Design review of a minibinder against a bacterial HicA family toxin

Target, an addiction module toxin of the HicA family: MKMISGKALCKILERNGWKLKRITGSHHIYTKEGVDAILCVPVYSNRDLPKGTLKSIMKDAELTEKDLEQ

Starting binder, 82 residues: NILKKVKKAKKLALKKDYSKALEILDKLAKNSDDDIPDLFHLAMKYYSRGQYGKKSDFYYRKAEKAILKVVAALAKKNGLNY

Here is the predicted structure of the unmutated complex.
């Protein structure tokens, strides 16, 4: 699985219709109209996300590994 | 002073002040090379769901449990027995 930073994931989420709701400390909070899920993306400069965190956010956002390539 | 901060975060979480507890823990977890950032992420995720989503009471209870796990992990890493 390709690893990415929280910063990169935020850009991918925005292209997939997620909107930034708030930044709380290190975490960027995303919502999407008509979707109950709340996404919480840690942004630590350009560091790659921990693997478990990336998988959790992808599951909640219904993203595949193919979506990360863009 | 990590010891003071960890004790303070635990006290705040037990008093239901999750916002301030998470603020302290964020600073302590952010540069760790272990599983503490993943534990902190779960705490923040549940807290955010309690704030902006449905089933706030349910998610705040999950957030409290996750915060206490972060506290325990930080205490153990720094030689404290919590």

The site ran across the target's strands (K21, R22, H27, I29, C40, P42), a helix (T53, S56, I57, D60) and nearby loops. Binder helix 3 covered most of it. In the middle, binder F40, H41 and M44 gathered around target H27 and C40. Binder D38 met target P50 and T53, binder K45 and R49 formed salt bridges with target D60, and binder Y52 lay against target K21 and I29. From helix 2, binder D26 and K30 reached the target loops bearing S26, Y44 and R47.

All structures and binding outcomes here were computed, and none was measured. Each candidate was built on the best design so far, called the working design.

With N31K+H41Y in the binder, predicted affinity held about level. Binder H41 had hydrogen bonded to target H27 and the backbone of C40. Tyrosine gave up those bonds but made one to target S56 and spread its packing to P42 and S56, which may have been an even trade. Binder K31 lost the asparagine's faint contact with target R47. Neither change was kept.

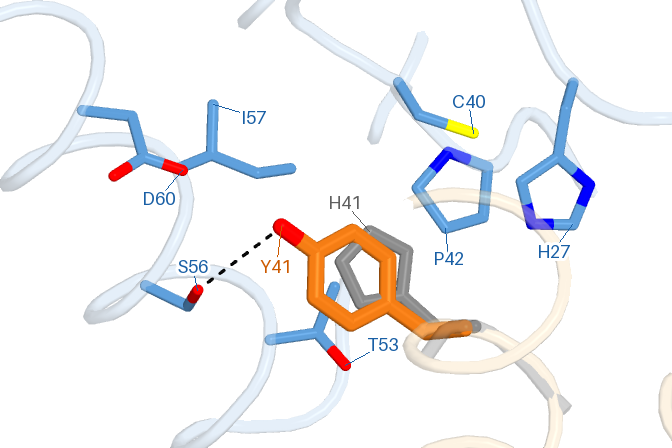
H41Y among target H27, C40, P42, T53, S56, I57 and D60, with the old side chain gray, the new one orange and target residues blue. Throughout, dashed lines are the polar contacts of just the one model drawn; the description keeps to bonds found in a majority of the models.

Next to the working design, the P37D+F40Y candidate was predicted to bind worse. Binder P37 had only grazed target P50, whereas aspartate formed a salt bridge with target R47. Binder Y40 rested on target H27 as phenylalanine had, and binder D34 gained packing against target P50. These contacts did not explain the loss. Shielding a new charge or hydroxyl from water may have been costly, but the changes were not separated, and both were dropped.

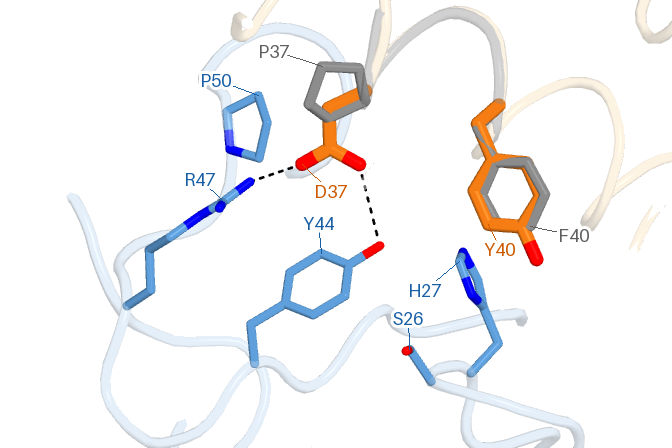
P37D+F40Y with target S26, H27, Y44, R47 and P50.

Relative to the working design, I36L+H41W was expected to bind about the same. Binder position 36 had no lasting contact with either side chain. Tryptophan at 41 kept the hydrogen bond to the target C40 backbone and lay against target P42, T53 and I57, but lost the bond to H27. Binder D26 also lost a hydrogen bond to target S26. The site seemed to accept a larger ring without rewarding it, and the starting design stayed.

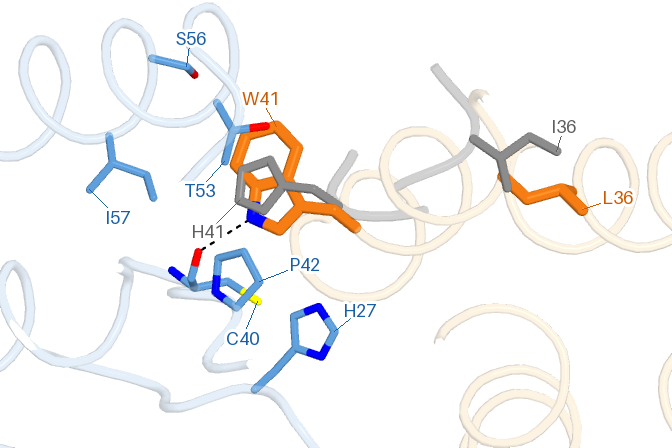
I36L+H41W with target H27, C40, P42, T53, S56 and I57.

In the modelled complex, K45E+Y52D bound less favorably than the working design. Binder K45 had engaged target S56 and D60, while glutamate paired with target R22 instead and lay against I29 and I38. Aspartate at binder 52 lost the tyrosine's packing against target K21 and I29 and its hydrogen bond to R22. Binder H41 also came away from target I57. The charge reversal, the missing ring or both could have been responsible, and neither change was retained.

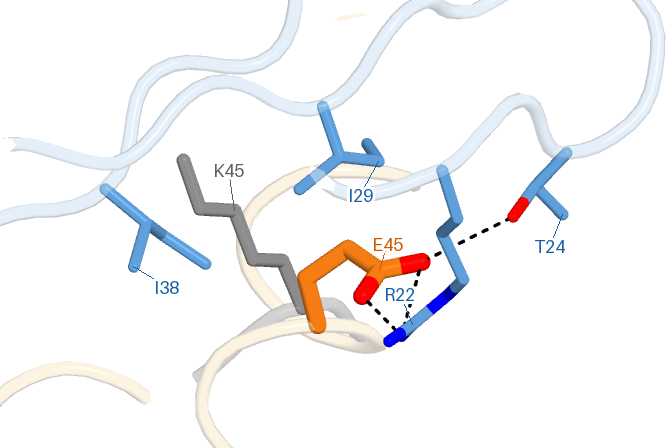
K45E with target R22, T24, I29 and I38, the old binder laid onto the new pose.

For predicted binding, D17E was inconsequential. This binder loop position made no sustained contact as either aspartate or glutamate, so lengthening the acidic side chain offered the target nothing new. D17 stayed.

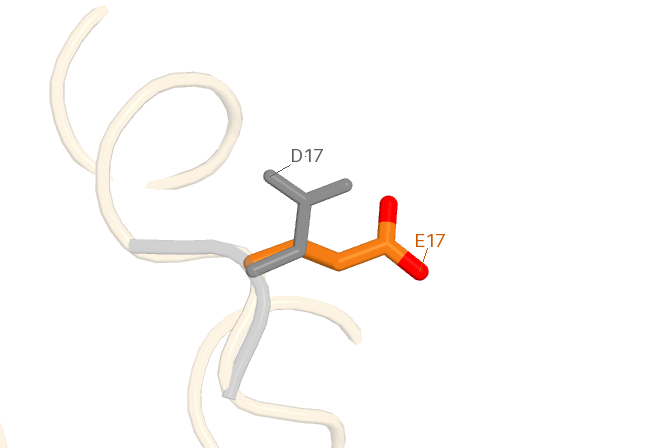
D17E, with no target residue near enough to be drawn.

Putting N31F+D33L into the binder left computed affinity about where it was. Phenylalanine at 31, in helix 2, only brushed target R47, as asparagine had, and binder loop position 33 still had no stable contact. The added hydrophobic surface apparently found nothing to settle against, and the pair was set aside.

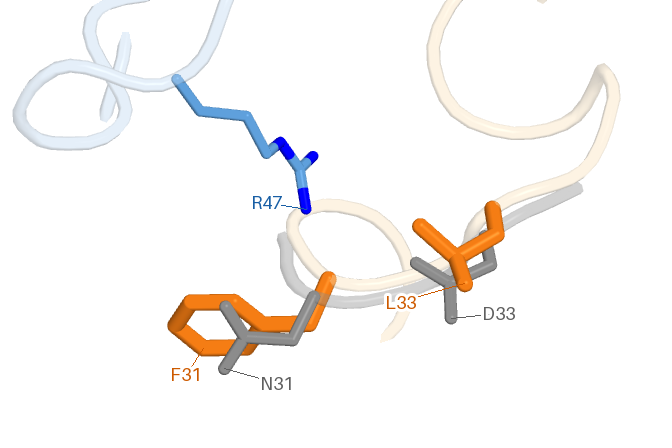
N31F+D33L with target R47.

Compared with the working design, the Y52F candidate was predicted to bind about equally well. Removing the hydroxyl cost the hydrogen bond to target R22, but the ring sat against target K21, R22 and I29. This suggested that the ring mattered more than the hydroxyl, plausibly because the long carbon stems of lysine and arginine make a good packing surface. Binder Y52 remained.

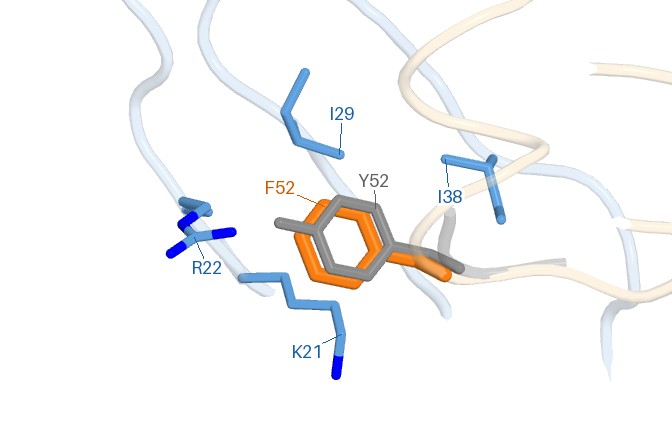
Y52F with target K21, R22, I29 and I38.

S48N was expected to bind much as the working design did. Binder S48, in helix 3, had lightly touched target I29, I38 and C40, and asparagine pressed more fully against I29 and C40. The cost of placing a polar amide on that nonpolar patch may have offset the closer fit. The change was not adopted.

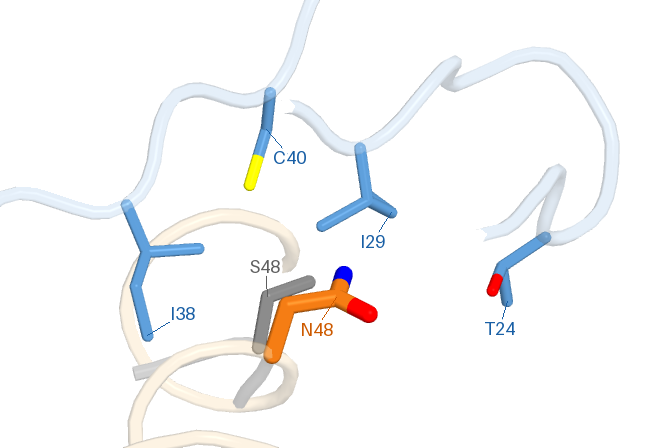
S48N with target T24, I29, I38 and C40.

In the modelled complex, P37L+R49Q bound far more favorably than the working design. Where proline had scarcely reached target P50, binder L37 nestled against target Y44, R47 and P50. Nearby, the backbone of binder S32 gained a hydrogen bond to target R47, and binder D34 gained a salt bridge to that arginine and packing against target P50. Binder Q49 stayed on target I38 but lost the arginine's salt bridge to target D60. The new contacts clustered around the leucine, suggesting that it filled an underused patch, although neither change was tested alone. Both entered the working design.

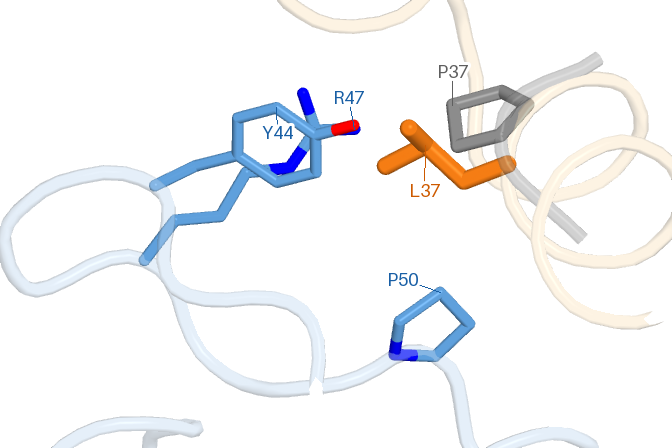
P37L with target Y44, R47 and P50.

For predicted binding, M44G was beneficial. Binder M44 had lain against target T24, H27 and C40, while glycine only skimmed H27 and C40. Binder D26 gained packing against target G25 but lost a hydrogen bond to target Y44, and the backbone of binder K30 lost its bond to target R47. The contacts alone did not account for the gain. Possibly, removing bulk let helix 3 sit more comfortably on the target's strands. M44G was carried forward with P37L+R49Q.

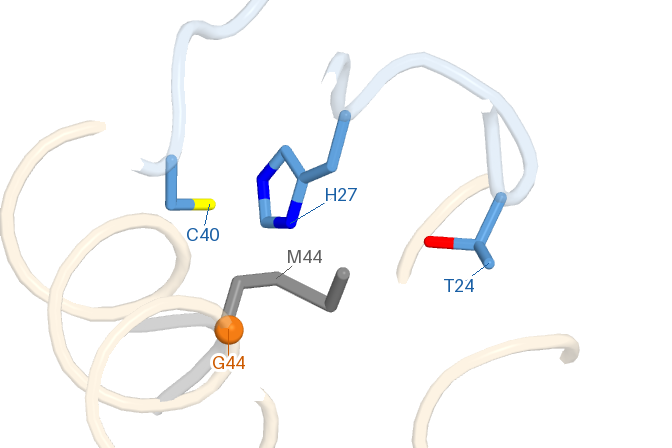
M44G with target T24, H27 and C40.

When E23L was added, predicted affinity was essentially unchanged. Binder E23, in helix 2, had made no lasting contact, whereas leucine reached target T24. The backbone of binder K30 also regained its hydrogen bond to target R47. These peripheral additions apparently counted for little, and E23L was not kept.

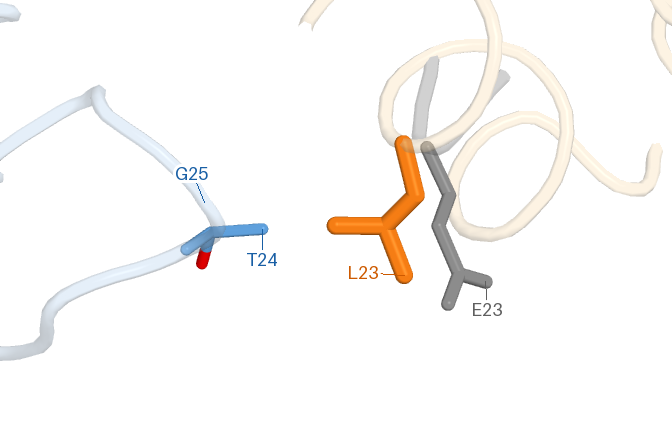
E23L with target T24 and G25.

Next to the working design, the F40T+Y52F candidate was predicted to bind worse. Binder F40 had rested on target H27, which the shorter threonine hardly reached. Binder F52 lay against target K21, R22 and I29, without the tyrosine's hydrogen bond to R22 or contact with I38. Elsewhere, binder D26 traded packing against target G25 for a bond to target Y44, and binder K30 and D38 gained contacts. Since Y52F alone had been neutral in the starting design, losing the ring at 40 was the likelier cause. Both changes were discarded.

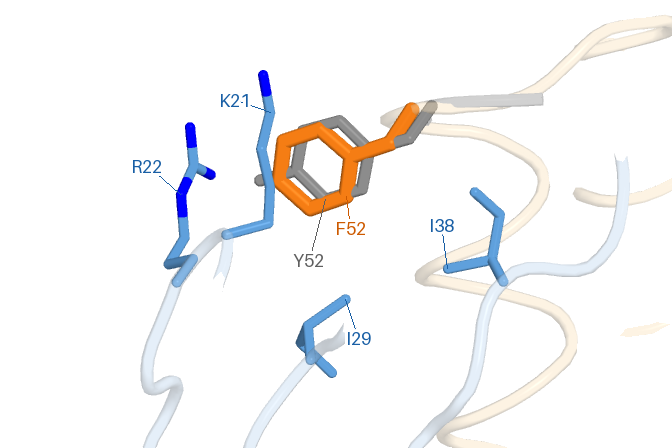
Y52F with target K21, R22, I29 and I38.

Relative to the working design, A29V+K45R was expected to bind about the same. Binder position 29 only grazed target Y44 either way, and arginine at 45 preserved the salt bridge to target D60, suggesting that either positive side chain could serve. Binder D38 gained packing against target P50, while binder K30 left target Y44 and binder Y52 lost its bond to target R22. The working design stood.

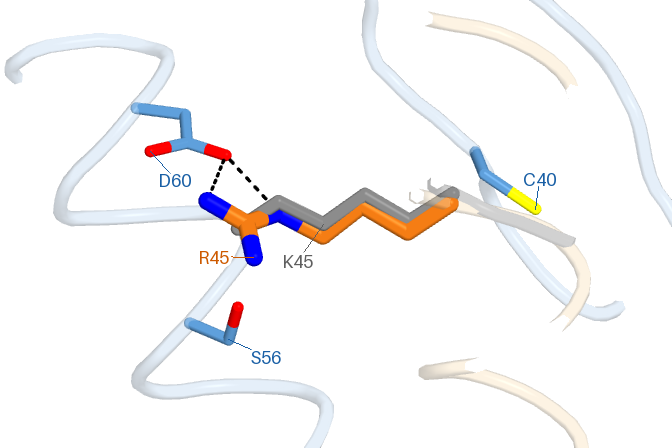
K45R with target C40, S56 and D60.

In the modelled complex, S19K+F40T bound far less favorably than the working design. Binder position 19 had no regular contact before or after. Threonine at 40 replaced the ring's packing against target H27 with glancing contact at target H27 and Y44. Binder D26 shifted from target G25 to Y44, and binder K30 regained its backbone bond to target R47. A second loss involving F40T strengthened the case for the ring, though the contacts did not show why this loss was larger. The pair was rejected.

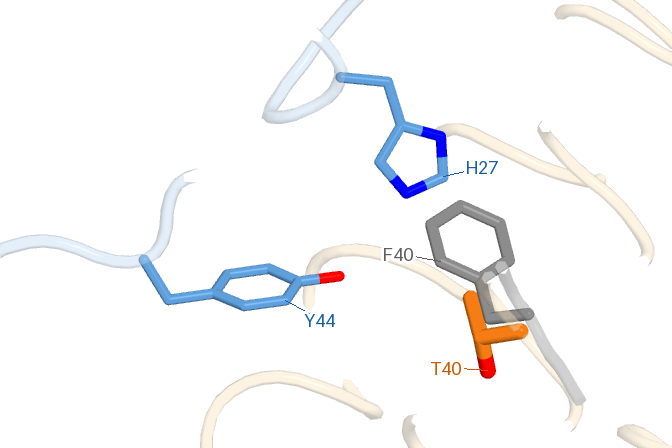
F40T with target H27 and Y44.

For predicted binding, S19K+S48A made little difference. Binder K19 again found no steady partner, and alanine at 48 lay against target I29 just as serine did in the working design, so the hydroxyl seemed dispensable. The result also made S19K a less likely source of the preceding loss. Neither change was taken up.

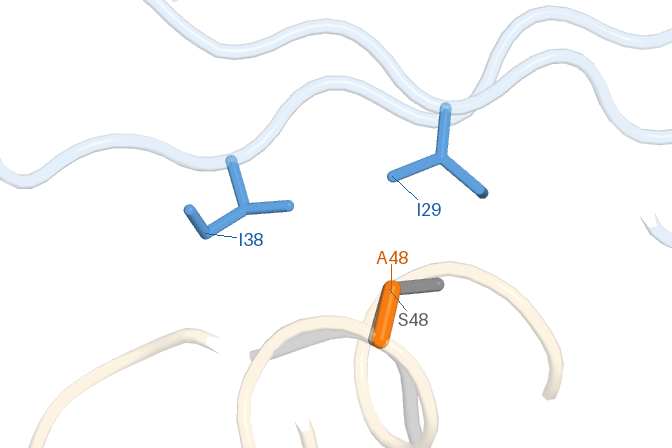
S48A with target I29 and I38.

With F40W+K45Y in the binder, predicted affinity fell sharply. Tryptophan kept the packing against target H27 and extended it to target Y44. Tyrosine at 45 replaced the salt bridge to target D60 with a hydrogen bond and leaned on target C40, against which binder H41 no longer packed. Crowding at the center, loss of the positive charge or both may have been to blame. Both changes were dropped.

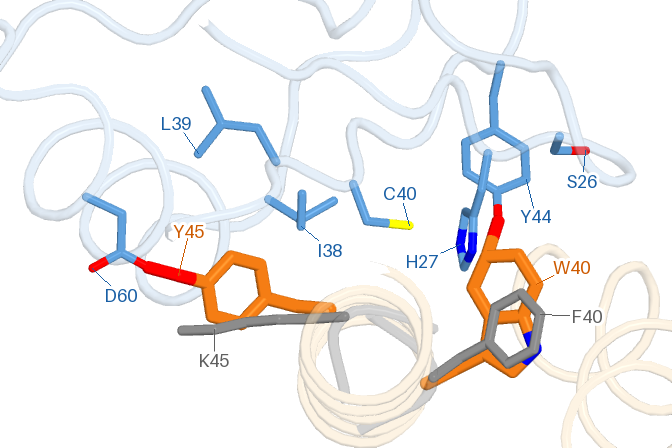
F40W+K45Y with target S26, H27, I38, L39, C40, Y44 and D60.

Compared with the working design, the G44I candidate was predicted to bind far worse. Isoleucine restored packing against target H27 and C40, which glycine had only skimmed. However, binder S48 came off target I29, binder K54 lost its salt bridge to target D36, and binder D26 exchanged packing against target G25 for a bond to target Y44. As with methionine, bulk here appeared to hinder the overall fit, perhaps by propping helix 3 away from the strands. Glycine stayed.

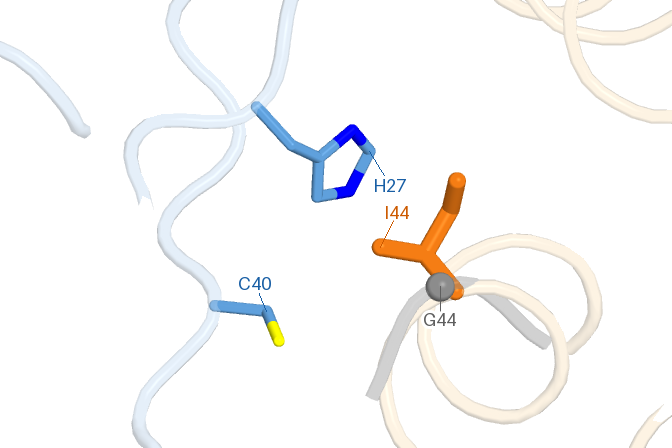
G44I with target H27 and C40.

The best design overall carried P37L+M44G+R49Q and was predicted to bind far better than the start, with a confidently modelled interface.

Final binder: NILKKVKKAKKLALKKDYSKALEILDKLAKNSDDDILDLFHLAGKYYSQGQYGKKSDFYYRKAEKAILKVVAALAKKNGLNY

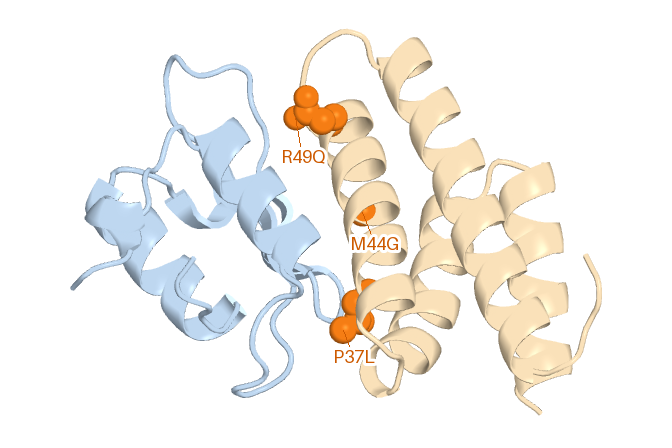
The whole final complex, with the target pale blue, the binder pale orange and the side chains that differ from the start as orange spheres.

The predictions favored a binder whose helix 3 carried the interface, with leucine at 37 against target Y44, R47 and P50, supported by binder S32 and D34 at target R47. That gain came together with glutamine at binder 49, which in the final design lay against target I38 and hydrogen bonded to its backbone. At binder 44, facing target H27 and C40, glycine was favored over both methionine and isoleucine. Phenylalanine was the best supported choice at binder 40, against target H27. Every candidate that replaced it fared worse, though each carried a second change.

The predictions allowed more freedom elsewhere. Binder 41 accepted histidine, tyrosine or tryptophan against target T53 and I57, binder 45 took lysine or arginine opposite target D60, and binder 48 took serine, alanine or asparagine beside target I29. Either tyrosine or phenylalanine served at binder 52, over target K21, R22 and I29. Binder D26, K30, D38 and K54 also contacted the target but were never varied.

The computed results argued against bulk at binder 44 and, less directly, against replacing F40, removing the positive charge at 45 or losing the ring at 52. Changes at the fringe or away from the interface brought no predicted gain, and an added contact was not by itself a sign of a better fit.